Reshaping an antibody Fv against a Chryseobacterium CdiI immunity protein domain

The target is a CdiI immunity protein domain-containing protein from Chryseobacterium: MSFEKDFPRLVQFFGAYFPDADFEDLTDEEIVSEYVSKHKKYDNYQKIIQLIKDIEKLINNIDYYWEEVGDEANRYFENSQDALKWLNMIKKELEK

The starting binder is an antibody Fv: VH: QVQLVQSGAEVKKPGASVKVSCKGSGYTFADEFMHWVRQAPGQRLEWIGEIYPEYGLIKYNQKFKGRVTLTVDISASTAYMELSSLRSEDTAVYYCARLLLEHPTYQLDIWGQGTLVTVSS VL: DVVMTQSPLSLPVTPGEPASISCRSSQSLVDEFGDTQLNWYLQKPGQSPQLLIYGASNRESGVPDRFSGSGSGTDFTLKISRVEAEDVGVYYCMQNVLGHVTFGQGTKVEIK

Modelled complex:
Amino acid sequence: MSFEKDFPRLVQFFGAYFPDADFEDLTDEEIVSEYVSKHKKYDNYQKIIQLIKDIEKLINNIDYYWEEVGDEANRYFENSQDALKWLNMIKKELEK
Amino acid sequence: QVQLVQSGAEVKKPGASVKVSCKGSGYTFADEFMHWVRQAPGQRLEWIGEIYPEYGLIKYNQKFKGRVTLTVDISASTAYMELSSLRSEDTAVYYCARLLLEHPTYQLDIWGQGTLVTVSS
Amino acid sequence: DVVMTQSPLSLPVTPGEPASISCRSSQSLVDEFGDTQLNWYLQKPGQSPQLLIYGASNRESGVPDRFSGSGSGTDFTLKISRVEAEDVGVYYCMQNVLGHVTFGQGTKVEIK
């Protein structure tokens, strides 16, 4: 199985927004909060819901994908539980 | 087979309300947006709004805000569109249509058969 | 609001000949991930609309290969390489780039 094949929207989301986070300018929570604010400004919830559903599927399979999540988001995770904690934070910010 | 089956035609007087139902089958109803679109005689398709059943998130075309209410009954896999304070210009065929959420483009891939609502004095 | 403008509005055709329908949007339909939010529908007489083309150029499953879509940004074209009698109806372009759906006026294709 390929992470890109199974989660193409998440690959696009991580590539567009997380490599562009400056080293000290924005936290990951702030990146997601700005994404949400942008889409809520136009009442465009469809992309937010798509991402939430993709993250739910990924979380249910995190033991299989956690290294690829780190690679795509340019983040180091020590294990799948570490990646799970990060993903739960992302989901929580999308749900705001 | 994915299907959307709508309630039958309705004749209403001005000032009344109408509630059109749309029953979905062959897919997980709660996981996909439901859109409502209408078409007056000889006119273009006109978007009414959308609802995401699982979260109850709703967006209306501003033209209809205040007169339209979208609801769902997830256990019955059924969406409803209610339009109040009917006028003769609300005479149209009303469609439900599913948004296919899995693709990056937002296409309405399955449409109901349409429900003719006639508003006559 | 994104205004969708189709031309022509009426298109009489001879069976076996090509047809071309233009759709122009008042702003770019390319979203933040580079996907083009332009779809084409056919409404045959007395029927519901049916999806033909999504993402400007991708044929929906079951749509004959005589239908093709092209274009980018604000200018889009639907082509029918050889029109058949079953292709009559009204063709609509649709956009949803900012979460508010709008349709073109429709192009009525009929056999002359």

The site is mostly helical. The heavy chain lays aromatic and aliphatic side chains over target Tyr45, Gln46, Ile49 and Gln50, and makes a salt bridge to target Lys53. Light CDR1 meets target Gln12, Phe13, Tyr35 and His39, and both chains reach target Lys47.

Numbering runs sequentially along each chain. Antibody residues are marked heavy or light, and all others belong to the target. Every structure and binding outcome here is a computer prediction, not a measurement. Each mutant is compared with the baseline, the best design up to that point.

1. Heavy Tyr106Phe with light Asp35Asn leaves predicted binding essentially unchanged. In heavy CDR3, the phenylalanine still lies against target Gln46, Lys47 and Gln50, but without the hydroxyl it gives up the hydrogen bonds to the latter two. Light Asn35, in CDR1, just grazes Gln12, where the aspartate has no lasting contact. Those hydrogen bonds seem dispensable, unless the two replacements offset each other.

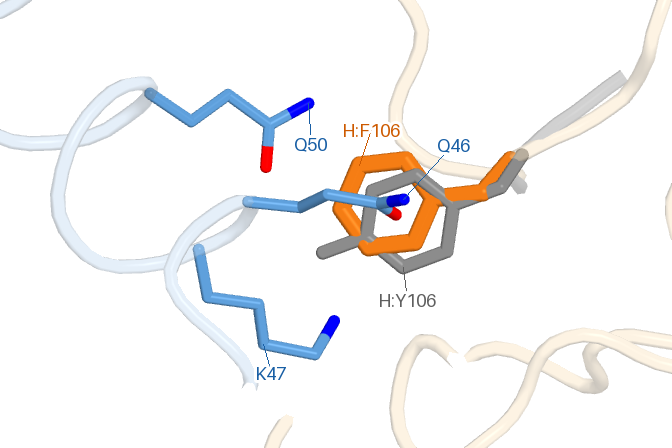
Heavy Tyr106Phe, with the old side chain in gray, the new one in orange, and target Gln46, Lys47 and Gln50 in blue. Here and below, any dashes link polar atoms that lie close in one sampled model; the text follows the consensus of the predictions, so the two can differ.

2. Light Gln37Glu is predicted to bind about as tightly as the baseline. A glancing contact between this CDR1 position and target Lys47 becomes a salt bridge. That lysine already pairs with light Asp31, so another carboxylate may only repay the cost of shedding its water.

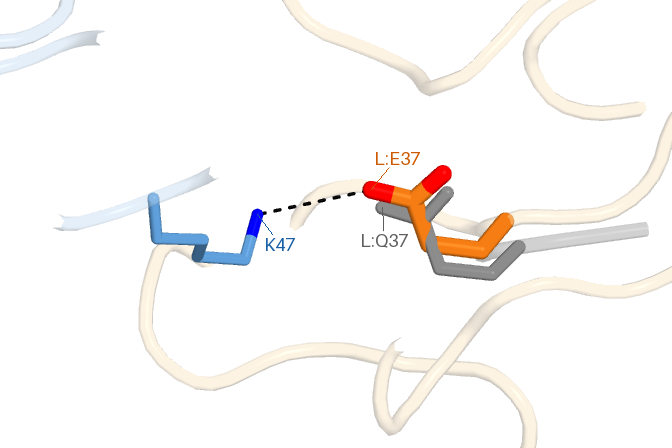
Light Gln37Glu beside target Lys47.

3. With light Leu98Lys, predicted binding is unchanged. Leucine and lysine alike only brush target Tyr42 and Asn44 from light CDR3, which probably explains why exchanging a hydrocarbon for a charge matters so little.

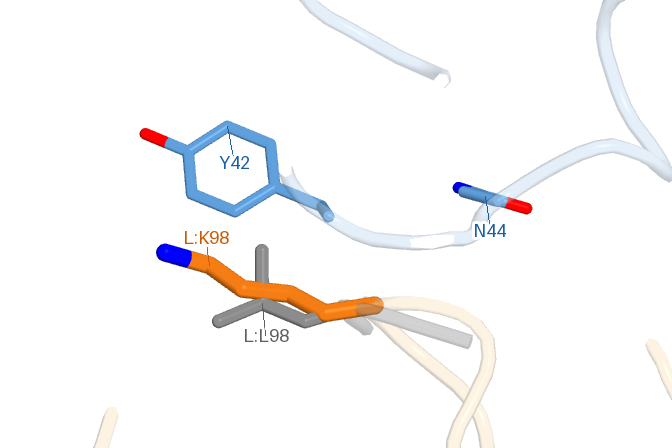
Light Leu98Lys near target Tyr42 and Asn44.

4. Light Asp35Ala makes no appreciable difference to predicted binding. Neither side chain holds a steady contact with the target in this setting. Elsewhere, heavy Glu50 settles against Gln46 and the backbone of heavy His103 bonds to Arg9, without evident benefit.

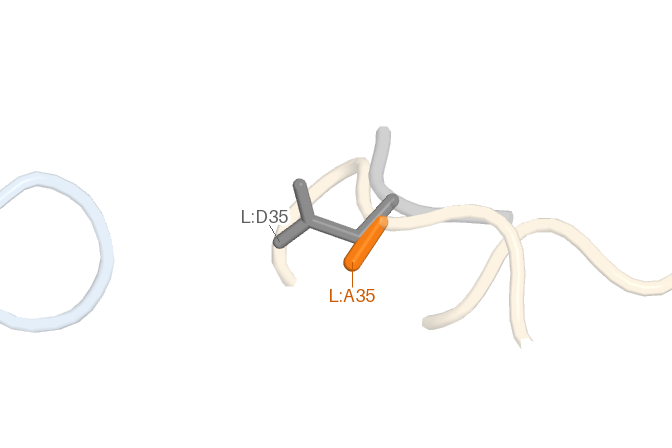
Light Asp35Ala, with the old binder overlaid on the new pose and no target residue near enough to draw.

5. Predicted binding is also unchanged for heavy Leu99Asn. The leucine rests on target Gln46 from the base of CDR3, whereas asparagine hardly reaches it. Heavy Tyr106 lets go of Lys47 and light Asn96 of Gln46, while heavy Leu101 gains contact with Lys53. The contacts do not show why these losses are tolerated. The starting Fv remains the baseline.

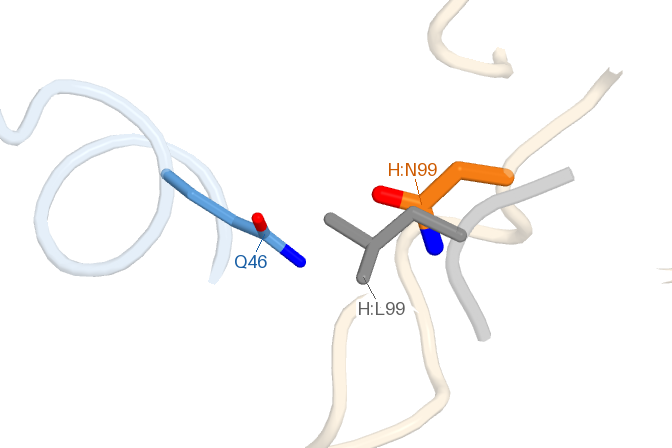
Heavy Leu99Asn next to target Gln46.

6. The mutant combining heavy Tyr52Trp and heavy Glu102Tyr is predicted to bind far more weakly. In the baseline, heavy Tyr52 in CDR2 covers target Ile49, and the backbone of heavy Glu102 in CDR3 bonds to Arg9. The mutant cannot be placed reliably on the target, so there are no new contacts to read. Both replacements add bulk and crowding is plausible, but either could be responsible.

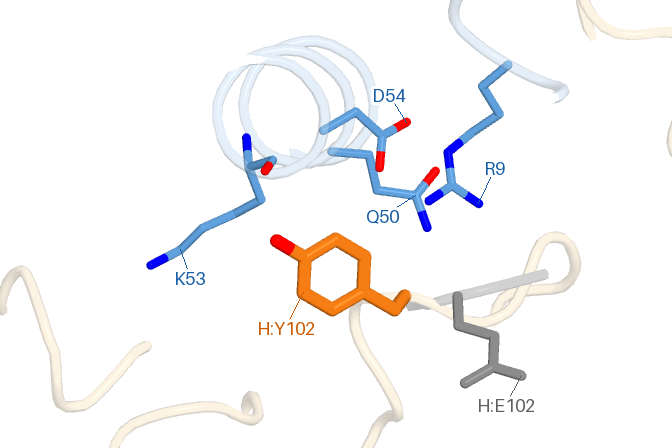
Heavy Glu102Tyr among target Arg9, Gln50, Lys53 and Asp54.

7. Heavy Leu101Gly with heavy Pro104Val improves predicted binding, and this mutant becomes the baseline. Heavy position 101 gives up its packing against target Ile49 and Gln50, and its backbone hydrogen bond moves from Gln50 to Arg9, as does that of heavy His103. Where the proline only skims Lys47, heavy Val104 sits against Pro8, Arg9 and Gln12. Target Lys53 also changes partners, leaving heavy Glu54 for heavy Glu32 and the backbone of heavy Asp31. Adding glycine and removing proline both free the backbone, which may let CDR3 settle against the helix carrying Arg9. The credit belongs to the pair.

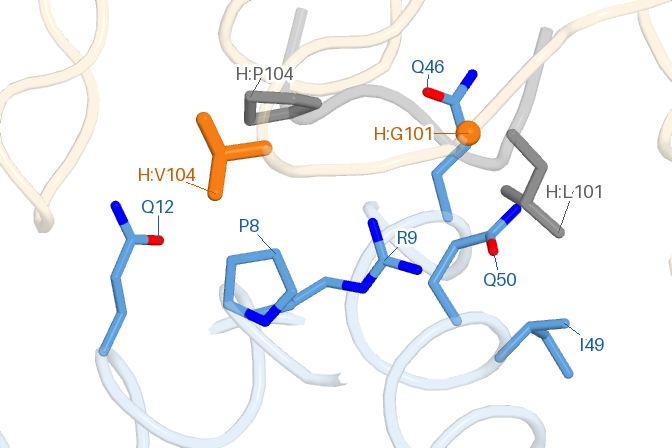
Heavy Leu101Gly and heavy Pro104Val with target Pro8, Arg9, Gln12, Gln46, Ile49 and Gln50.

8. With heavy Tyr55Phe and light Glu32Gln, predicted binding is greatly reduced. The baseline has heavy Tyr55 on target Ile49, while light Glu32 hydrogen-bonds to Tyr17 and His39 and pairs with Lys38. No dependable pose emerges for the mutant. Glutamine keeps the shape of glutamate but cannot form a salt bridge, which makes the lost charge a suspect, though the missing tyrosine hydroxyl cannot be excluded.

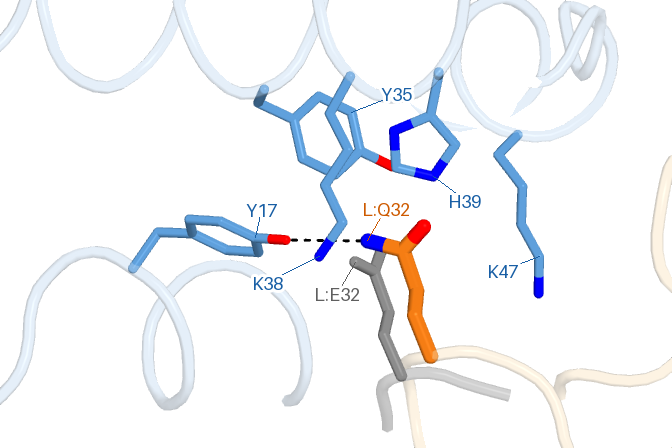
Light Glu32Gln facing target Tyr17, Tyr35, Lys38, His39 and Lys47.

9. Heavy His103Thr with heavy Tyr106Phe leaves predicted binding where it is. Heavy position 103 bonds to target Arg9 through its backbone, which threonine supplies equally well. Heavy Phe106 keeps the packing against Lys47 and Gln50 and adds Gln46, again suggesting that the hydroxyl contributes little. Neither replacement is kept.

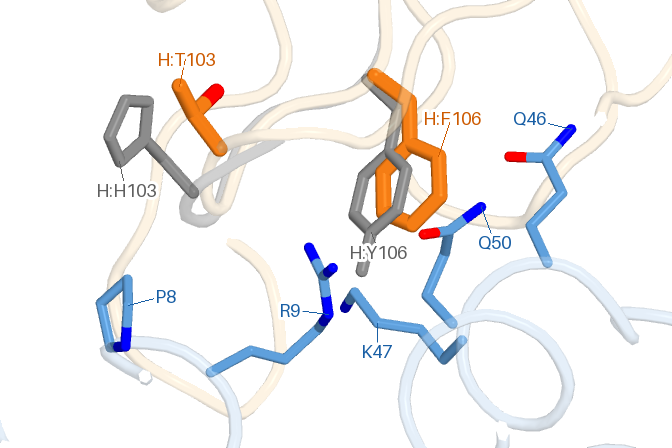
Heavy Tyr106Phe and heavy His103Thr with target Pro8, Arg9, Gln46, Lys47 and Gln50.

10. Heavy Leu99His with heavy Gly101Gln is predicted to bind more weakly. The histidine loses the leucine's contact with target Gln46, and the glutamine leans on Lys53 in place of the glycine's backbone bond to Arg9. Heavy Val104 leaves Pro8, heavy His103 bonds to Gln50 again, and Lys53 returns to heavy Glu54. This looks like a partial reversal of the rearrangement in mutant 7, though either replacement could drive it.

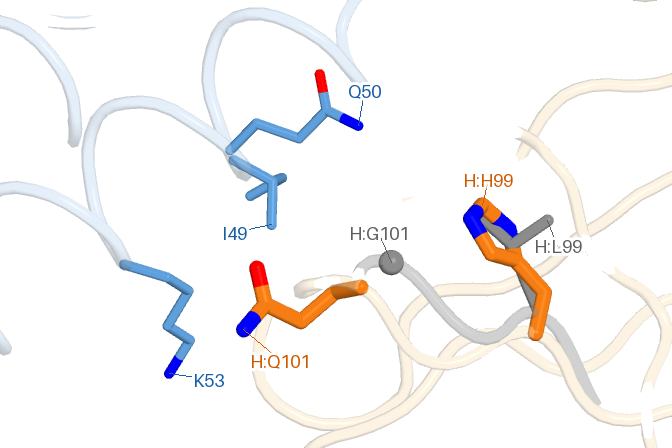
Heavy Gly101Gln and heavy Leu99His near target Ile49, Gln50 and Lys53, with the old binder overlaid on the new pose.

11. For heavy Phe33Ser with heavy Lys59Tyr, predicted binding is reduced. The CDR1 phenylalanine spans target Gln46 and Ile49, and serine holds neither. In CDR2, the tyrosine still touches Asp43 but lacks the lysine's hydrogen bond to its backbone. Heavy Glu50 also loses its bond to Gln46. Lost hydrophobic cover and lost hydrogen bonds may both contribute.

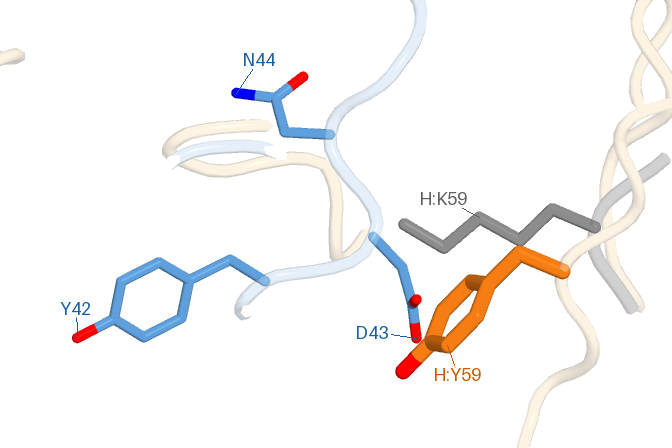
Heavy Lys59Tyr beside target Tyr42, Asp43 and Asn44.

12. Light Glu32Asn sharply reduces predicted binding. The glutamate reaches target Tyr17, Lys38 and His39, but with the shorter, neutral asparagine the complex has no well-defined pose. This single replacement shows that the position matters. Taken with mutant 8, it suggests a need for the carboxylate, and possibly for its reach as well.

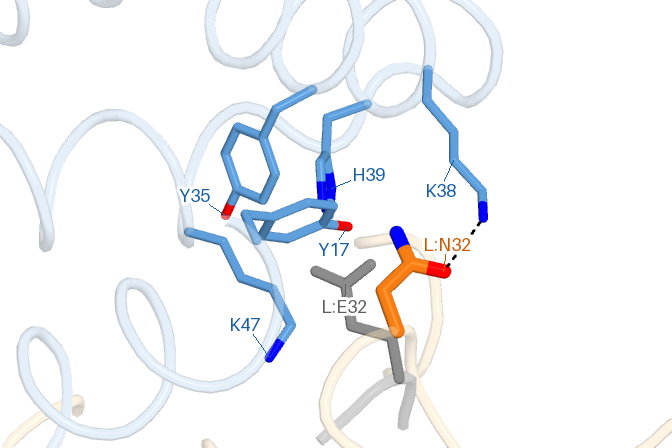
Light Glu32Asn with target Tyr17, Tyr35, Lys38, His39 and Lys47.

13. Light Asp35Asn, now on its own, is predicted to bind more tightly and joins the baseline. Both acid and amide hydrogen-bond to target Gln12, so the visible differences lie nearby. Light Glu32 moves its salt bridge from Lys38 to Lys47, and light Phe33 gains contact with target Tyr35. Removing a charge from this acidic loop may help it seat. The same replacement brings no gain in mutant 1, perhaps because it scarcely reaches Gln12 there, or because of its companion replacement.

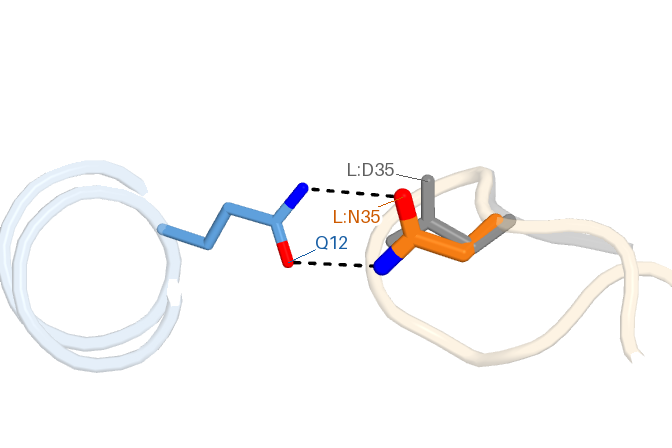
Light Asp35Asn next to target Gln12.

14. With heavy Tyr106Leu and light Phe33Tyr, predicted binding is about the same, and the baseline stands. The leucine lies on target Gln46 and Gln50 instead of Lys47 and Gln50. Light Tyr33 retains Gln12, Phe13, Ala16 and Tyr17 but loses target Tyr35, and light Glu32 shuffles its partners. The gains and losses appear to cancel.

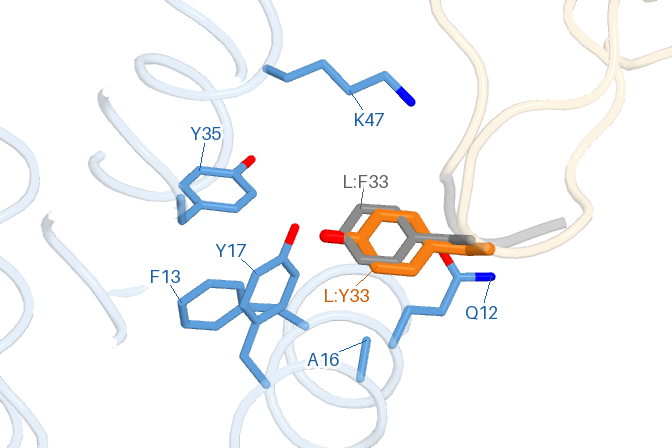
Light Phe33Tyr among target Gln12, Phe13, Ala16, Tyr17, Tyr35 and Lys47.

15. Heavy Tyr52Phe with heavy Val104Lys reduces predicted binding. The direct contacts explain little, since the phenylalanine keeps target Ile49 and adds Lys53, and the lysine keeps Pro8 and Gln12. Electrostatics may be the cause: the new positive charge lies near Arg9, heavy Glu54 comes close to target Glu56, and light Glu32 trades Lys47 for Lys38.

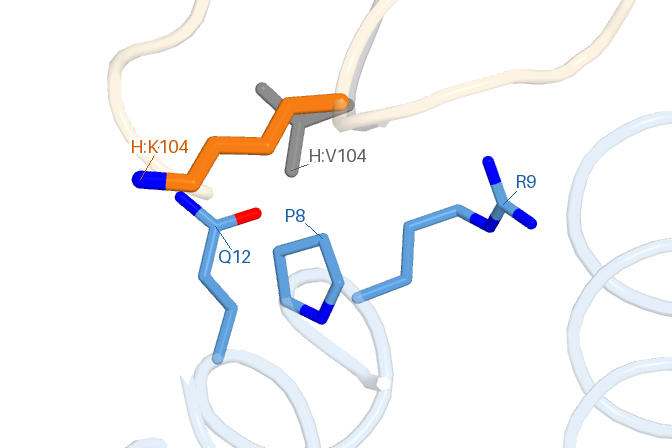
Heavy Val104Lys against target Pro8, Arg9 and Gln12.

16. The mutant with heavy Tyr55Arg and heavy Tyr106Leu is predicted to bind more tightly, and both replacements are carried forward. Where the CDR2 tyrosine rests on target Ile49, the arginine lies along Ile52 and forms a salt bridge with Glu95, using both its aliphatic stem and its charged tip. Heavy Leu106 keeps Lys47 and Gln50 and adds Gln46. Because that leucine also appears in the neutral mutant 14, the arginine is the likelier source of the gain, but neither is tested alone.

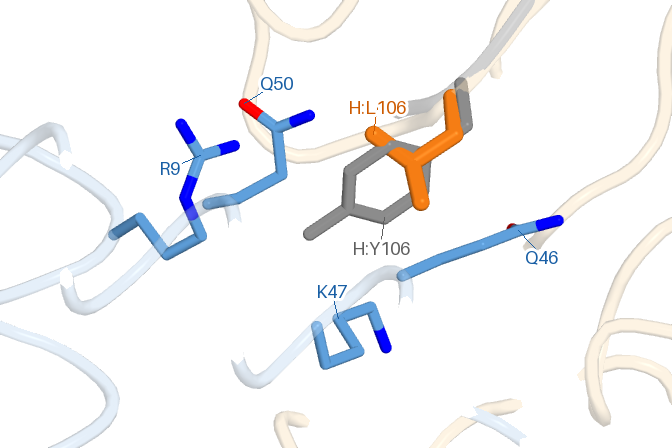
Heavy Tyr106Leu with target Arg9, Gln46, Lys47 and Gln50.

17. With heavy Phe33Ser and light Phe33Asn, predicted binding is greatly reduced. In the baseline, the heavy ring covers target Gln46 and Ile49, and the light ring nestles among target Gln12, Phe13, Tyr17 and Tyr35. With small polar side chains at both positions, the Fv finds no reliable placement. Each chain has probably lost a hydrophobic anchor, though their shares cannot be separated.

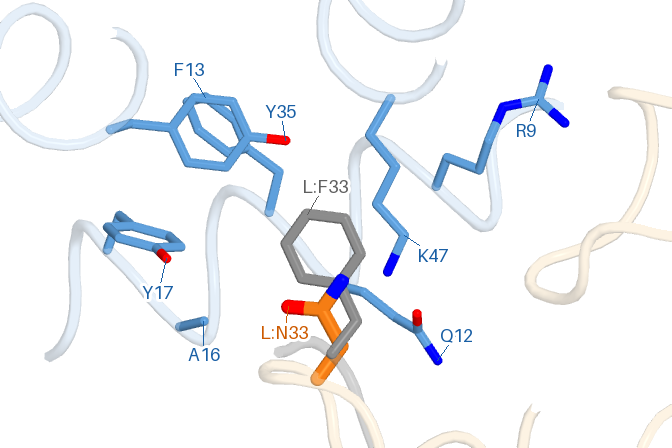
Light Phe33Asn among target Arg9, Gln12, Phe13, Ala16, Tyr17, Tyr35 and Lys47.

18. Heavy Glu102Gln is predicted to bind more weakly and is not kept. Neither residue makes a persistent contact with the target from this CDR3 position, so the contacts offer no explanation. An effect of the charge on loop shape or on longer-range attraction is possible.

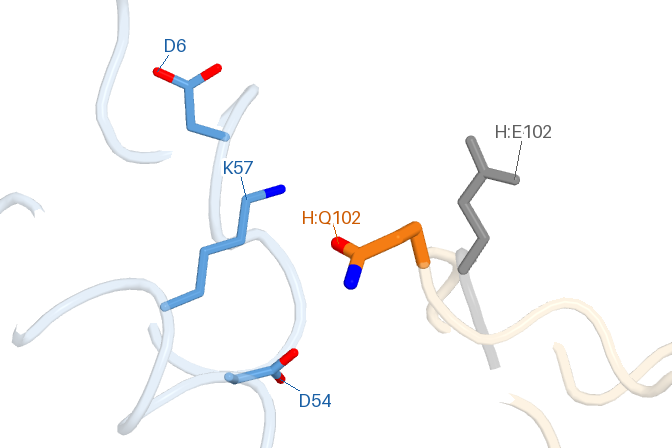
Heavy Glu102Gln with target Asp6, Asp54 and Lys57.

The best design overall is mutant 16, which is predicted to bind far more tightly than the starting Fv. It carries heavy Tyr55Arg, heavy Leu101Gly, heavy Pro104Val, heavy Tyr106Leu and light Asp35Asn.

Its sequence is: VH: QVQLVQSGAEVKKPGASVKVSCKGSGYTFADEFMHWVRQAPGQRLEWIGEIYPERGLIKYNQKFKGRVTLTVDISASTAYMELSSLRSEDTAVYYCARLLGEHVTLQLDIWGQGTLVTVSS VL: DVVMTQSPLSLPVTPGEPASISCRSSQSLVDEFGNTQLNWYLQKPGQSPQLLIYGASNRESGVPDRFSGSGSGTDFTLKISRVEAEDVGVYYCMQNVLGHVTFGQGTKVEIK

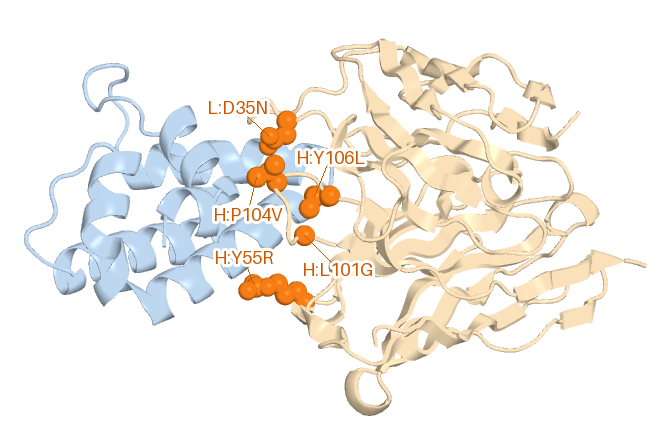
The whole final complex, with the target in pale blue, the binder in pale orange, and the side chains that differ from the start as orange spheres.

Against this target, the predictions favor hydrophobic cover on two patches. Heavy Phe33, Tyr52 and Leu57 gather around target Ile49 and its neighbors, while an aromatic ring at light 33 sits against target Phe13 and Tyr17. Heavy 106 packs on the stretch from Gln46 to Gln50 and seems to need neither a hydroxyl nor a ring, since leucine serves.

Around these patches, the favored light chain has glutamate at 32, facing target Tyr35, His39 and Lys47, and neutral asparagine at 35, facing Gln12. The favored heavy CDR3 pairs glycine at 101 with valine at 104, offering its backbone to target Arg9 and a small hydrophobic surface to Pro8, and it keeps glutamate at 102. Arginine at heavy 55, favored together with leucine at heavy 106, extends the interface to target Glu95.

The predictions argue against a neutral amide at light 32 or heavy 102. From paired replacements, and so less certainly, they also disfavor small polar residues in place of heavy and light Phe33, added bulk at heavy 52 and 102, histidine and glutamine at heavy 99 and 101, and lysine at heavy 104 with phenylalanine at heavy 52. Extra charge at light 37 or light 98 brings no predicted gain, even where it adds a salt bridge.